Designing an antibody against a HicB family antitoxin

A tyrosine stands on a helix between acidic and basic neighbors at this site on the type II toxin-antitoxin system HicB family antitoxin from Bacteroidales. Structures and outcomes here all come from computer predictions, not measurements.

Target: MDRASKNVHFEGKWEGANKQVEVKLSLIIFEDSGSQVVYCPALDVYGYGVTEKEALDSFKVCLGEFLKYTLNKGTLHSEMAKMGWTIRKKKFTPPLFSKLLKINEDFSDIFNNHNFKKIDQNINIPILA

Starting antibody Fv: VH: EVQLQQSGAELVKPGASVKLSCTASGFKTHAYFIHWVKQRPEQGLEWIGRILMGLKIARYDPKFQGKATITADTSSNSAYLQVSSLTSEDTAVYYCARSLHPFGPFDYWGQGTSVTVSS VL: DIQMTQTTSSLSASLGDRVTISCRASQDISDATNWYQQKPDGTVKLLIYYTKHLQSGVPSRFSGSGSGTDYSLTISNLEQEDVATYFCQQSDYRRATFGGGTKLEIK

H: and L: mark the binder's heavy and light chains, each numbered sequentially; unprefixed residues are the target's.

1. H:Tyr32, in CDR-H1, grazes Glu65 and Tyr69. Which way does predicted binding move with H:Y32V? Downward. The mutant cannot be placed reliably; perhaps valine is too short to reach the helix.

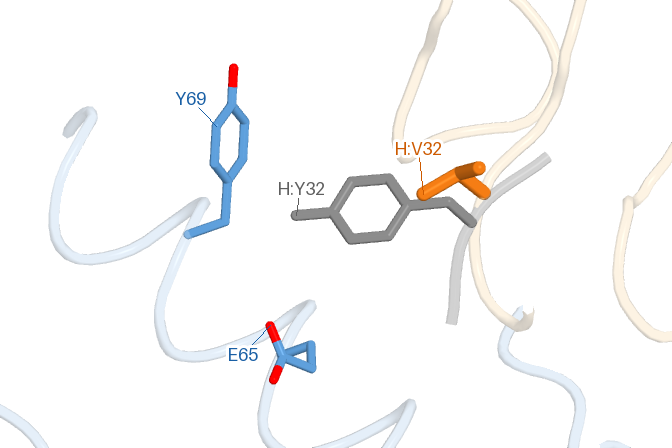
H:Y32V beside Glu65 and Tyr69, with the old side chain gray, the new one orange and target residues blue. Each close-up shows one of several predicted models, with close polar atoms joined by dashes; the discussion ignores those that don't recur across predictions.

2. H:Gly54 brushes Tyr48, H:Leu100 in CDR-H3 rests on Tyr69, and L:Ser30 skims Lys82. Is H:G54K/H:L100V/L:S30D a predicted improvement? No, a step backward. No dependable pose emerges, and no single replacement can be blamed.

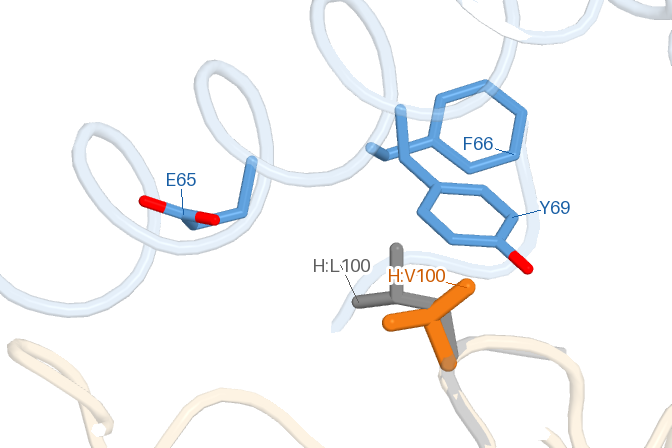
H:L100V, overlaid on the earlier pose, with Glu65, Phe66 and Tyr69.

3. H:Pro105, in CDR-H3, has no lasting target contact. Does H:P105E reduce predicted affinity? No, it raises it greatly and is kept. The glutamate hydrogen-bonds to Tyr69 and forms a salt bridge with Lys73, which apparently outweighs repulsion from nearby Glu79.

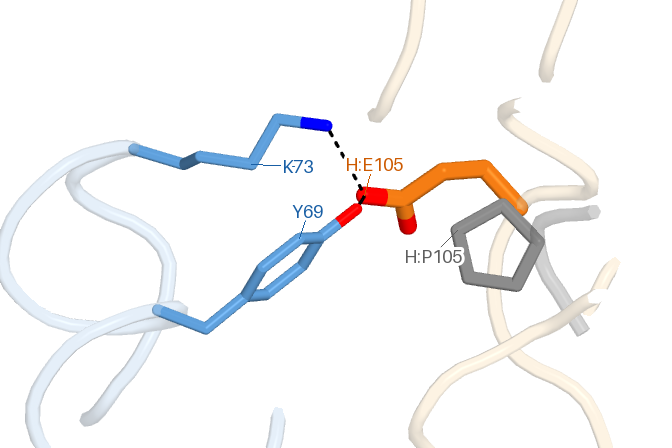
H:P105E with Tyr69 and Lys73.

4. H:Thr29, in CDR-H1, makes no consistent contact. With H:T29S, would the binder be expected to hold more firmly? No, far less firmly. The pose becomes uncertain, and the contacts do not explain why losing a methyl group costs so much.

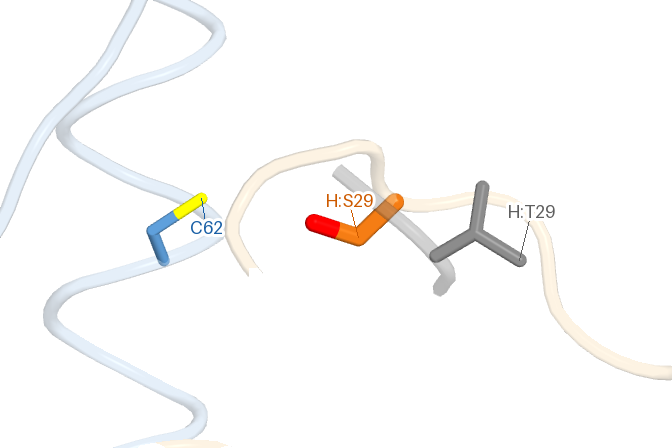
H:T29S near Cys62.

5. H:His30 lies against Tyr48 and Cys62, and framework L:Tyr49 against Lys73 and Thr75. The L:Ser91 backbone hydrogen-bonds to Lys82, while L:Arg94 grazes Ile103. Where does H:H30M/L:Y49W/L:S91Y/L:R94M take predicted binding? Sharply downward. H:Met30 adds Ser58 and Val61, L:Trp49 keeps both partners, and L:Met94 meets Glu105. But L:Tyr91 loses Lys82, and H:Asp107 stops hydrogen-bonding to Tyr69; the added packing may not repay these lost bonds.

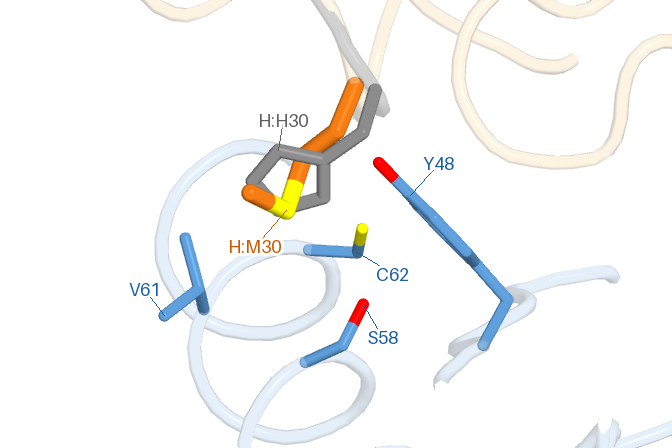
H:H30M with Tyr48, Ser58, Val61 and Cys62.

6. H:Pro102, in CDR-H3, sits against Asp44. Is H:P102Y predicted to improve on the best design so far? No, it falls far behind, with no trustworthy pose. A bulky ring may fit poorly in this acidic spot.

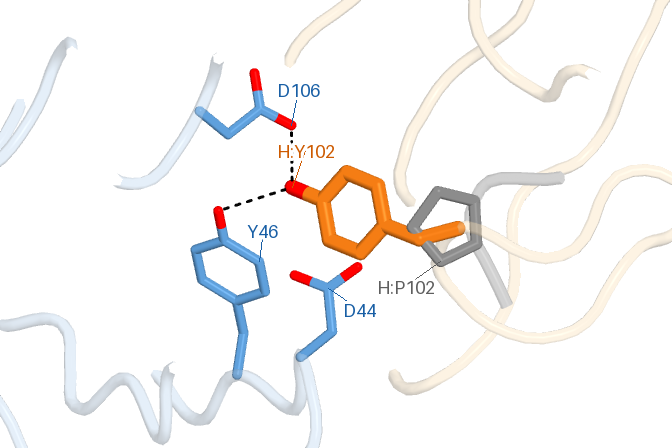
H:P102Y with Asp44, Tyr46 and Asp106.

7. H:Ile57, in CDR-H2, only brushes Asp32. Does H:I57R lower predicted affinity? No, it raises it and is carried forward. The arginine forms a salt bridge with Asp109, and neighboring H:Arg59 gains one with Glu105. A long, positive side chain likely suits these carboxylates better than a hydrocarbon.

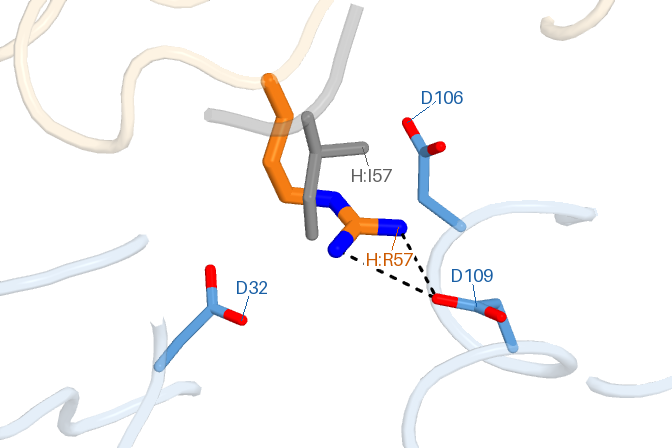
H:I57R with Asp32, Asp106 and Asp109.

8. H:Leu100 now nestles against Glu65, Phe66 and Tyr69. Would H:L100F be expected to tighten the hold? No, it loosens it greatly. The ring retains Glu65 and Tyr69 but misses Phe66. Although adjacent CDR-H3 residues gain contacts, H:Lys28 leaves Val61 and H:Ala31 leaves Cys62 and Glu65, suggesting that in this setting the larger side chain displaces CDR-H1.

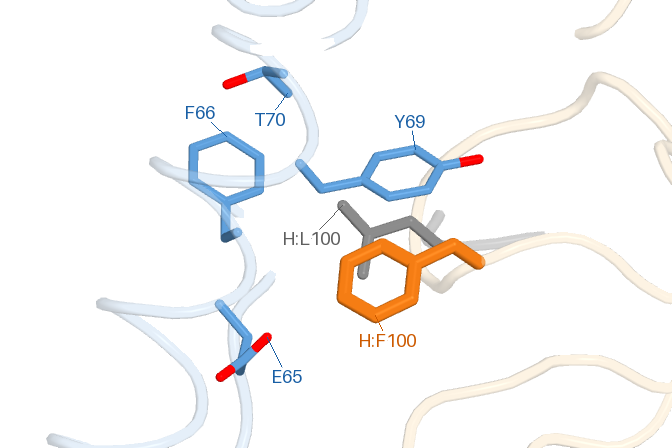
H:L100F with Glu65, Phe66, Tyr69 and Thr70.

9. L:Ala32, in CDR-L1, touches Lys82. Which direction does modelled binding take with L:A32L? Steeply downward. Leucine still meets Lys82, but H:Lys28 and H:Ala31 lose Glu65. The extra bulk may shift the whole binder, though the local contacts offer no explanation.

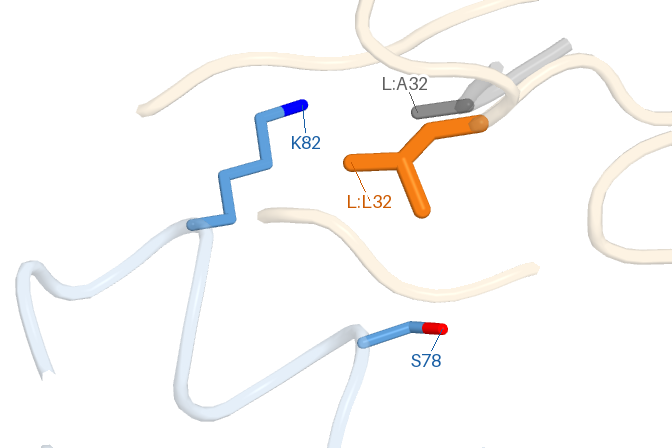
L:A32L with Ser78 and Lys82.

10. H:Thr29 has no steady partner, H:Leu55 in CDR-H2 covers Val37 and Tyr46, H:Leu100 meets Glu65, Phe66 and Tyr69, and H:Pro102 now just grazes Asp44. Is H:T29S/H:L55V/H:L100F/H:P102K a predicted improvement? Yes, and all four replacements stay. H:Ser29 hydrogen-bonds to Glu65, H:Val55 adds Tyr48, H:Phe100 keeps only Tyr69, and H:Lys102 forms salt bridges with Asp44 and Asp106. That charge pairing is a plausible contributor, but is not isolated. Two of these replacements did badly alone, so context evidently matters.

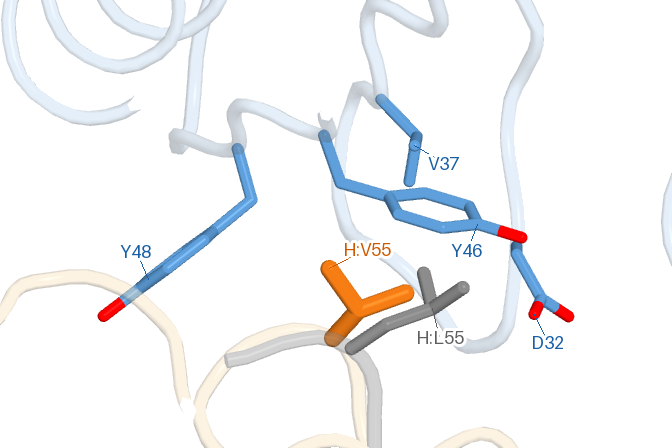
H:L55V with Asp32, Val37, Tyr46 and Tyr48.

11. H:His30 touches Val61 and Cys62 while its backbone hydrogen-bonds to Tyr48 and Glu65. H:Phe33 has no regular contact, and L:Gln55 in CDR-L2 hydrogen-bonds to Lys73. Does H:H30F/H:F33Y/L:Q55E reduce computed affinity? No, it raises it, making this the best design so far. H:Phe30 lies on Tyr48, Val61 and Cys62, H:Tyr33 skims Asp44 and Tyr46, and L:Glu55 forms a salt bridge with Lys73. Both nonpolar packing and charge pairing could contribute.

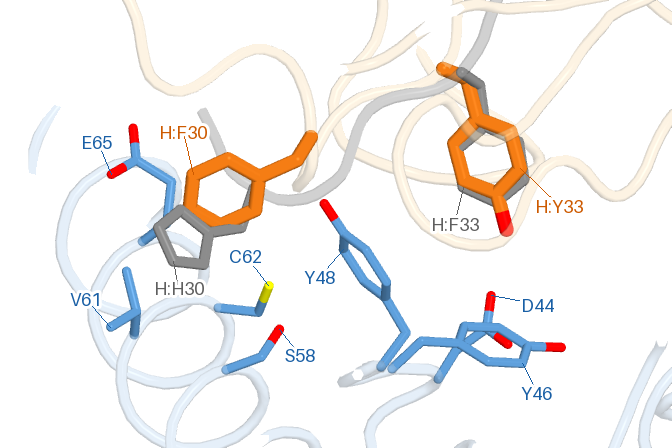
H:H30F/H:F33Y with Asp44, Tyr46, Tyr48, Val61 and Cys62.

12. H:Arg57 pairs with Asp32 and Asp109, and H:Lys102 with Asp44 and Asp106, also hydrogen-bonding to Asn104. L:Tyr49 hydrogen-bonds to the backbone of Lys73, whose charge L:Glu55 balances. Would H:R57K/H:K102Q/L:Y49F/L:E55L give a firmer predicted hold? No, a much weaker one. H:Lys57 keeps Asp109 but loses Asp32, and H:Gln102 hydrogen-bonds to Asp44 and Asn104 without salt bridges. L:Phe49 still packs but lacks the bonding hydroxyl, and L:Leu55 loses contact. Together these polar losses probably explain the drop.

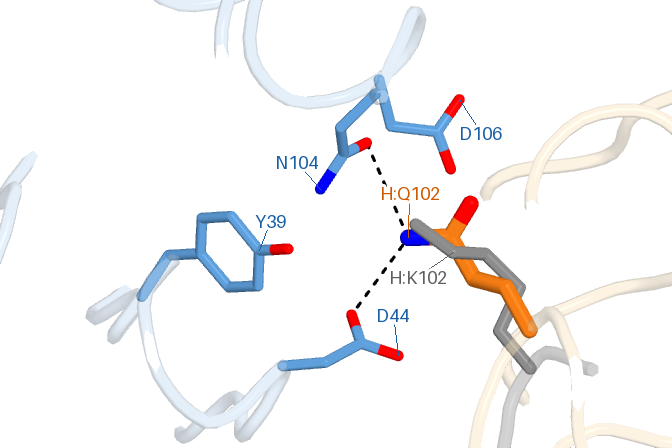
H:K102Q with Tyr39, Asp44, Asn104 and Asp106.

13. H:Phe30 covers Tyr48, Val61 and Cys62, and H:Tyr33 brushes Asp44 and Tyr46. The backbones of H:Phe103 and L:Ser91 hydrogen-bond to Lys82. How does predicted binding move with H:F30Y/H:Y33I/H:F103V/L:S91V? Downward. H:Tyr30 keeps the same partners, but H:Ile33 loses touch, both valines merely graze Lys82, and H:Tyr32 leaves Glu65. The valines may reshape their loops enough to break the backbone bonds.

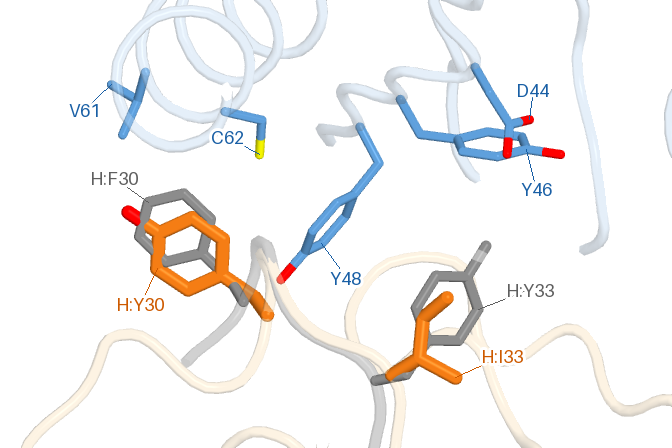
H:F30Y/H:Y33I with Asp44, Tyr46, Tyr48, Val61 and Cys62.

14. H:Asp107, in CDR-H3, leans on Tyr69 and pairs with Lys73. L:Tyr49 contacts Lys73 and Thr75, and L:Arg94 in CDR-L3 pairs with Glu105. Is H:D107W/L:Y49H/L:R94K a predicted improvement? No, a large step backward. H:Trp107 retains only Tyr69, L:His49 loses Thr75 and the hydrogen bond to the Lys73 backbone, and L:Lys94 scarcely reaches Glu105. Losing salt bridges along with that bond is a likely cause.

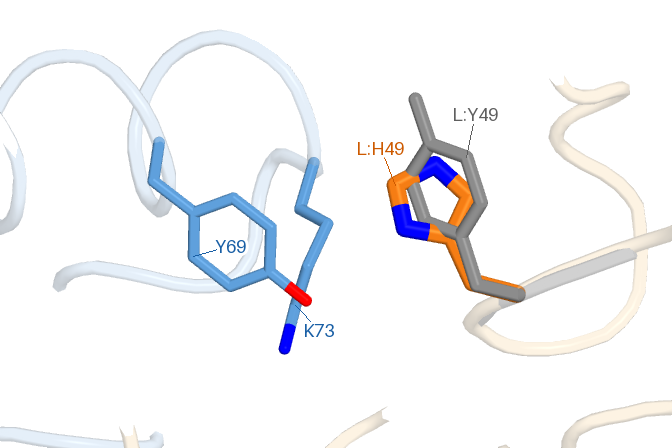
L:Y49H with Tyr69 and Lys73, the old binder overlaid on the new pose.

The overall best is mutant 11, carrying H:T29S/H:H30F/H:F33Y/H:L55V/H:I57R/H:L100F/H:P102K/H:P105E/L:Q55E. Its interface is modelled with confidence, and its predicted binding far exceeds that of the starting design.

Final sequence: VH: EVQLQQSGAELVKPGASVKLSCTASGFKSFAYYIHWVKQRPEQGLEWIGRILMGVKRARYDPKFQGKATITADTSSNSAYLQVSSLTSEDTAVYYCARSFHKFGEFDYWGQGTSVTVSS VL: DIQMTQTTSSLSASLGDRVTISCRASQDISDATNWYQQKPDGTVKLLIYYTKHLESGVPSRFSGSGSGTDYSLTISNLEQEDVATYFCQQSDYRRATFGGGTKLEIK

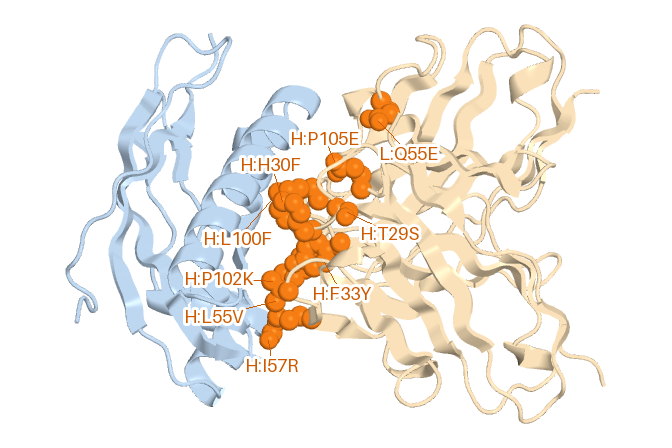
The final complex, target pale blue and binder pale orange, with side chains that differ from the start as orange spheres.

The predictions favor matching charges on both sides of the site. Near Tyr69 and Lys73 they favor acidic side chains: H:Glu105, supported by its own mutant, alongside H:Asp107 and L:Glu55. Facing Asp32, Asp44, Glu105, Asp106 and Asp109 they favor long basic ones: H:Arg57, also tested alone, with H:Arg59, H:Lys102 and L:Arg94.

Between these regions, the favored design places an aromatic H:Phe30 over Tyr48, Val61 and Cys62, aliphatic H:Leu52 and H:Val55 on the strands, and H:Tyr32 against Glu65 and Tyr69. It keeps the L:Tyr49 hydroxyl and the backbone bonds to Lys82.

The predictions disfavor valine at H:32, tyrosine at H:102, leucine at L:32, and combinations that strip salt bridges or hydrogen bonds. H:Ser29 and H:Phe100 are favored only in combination with other replacements.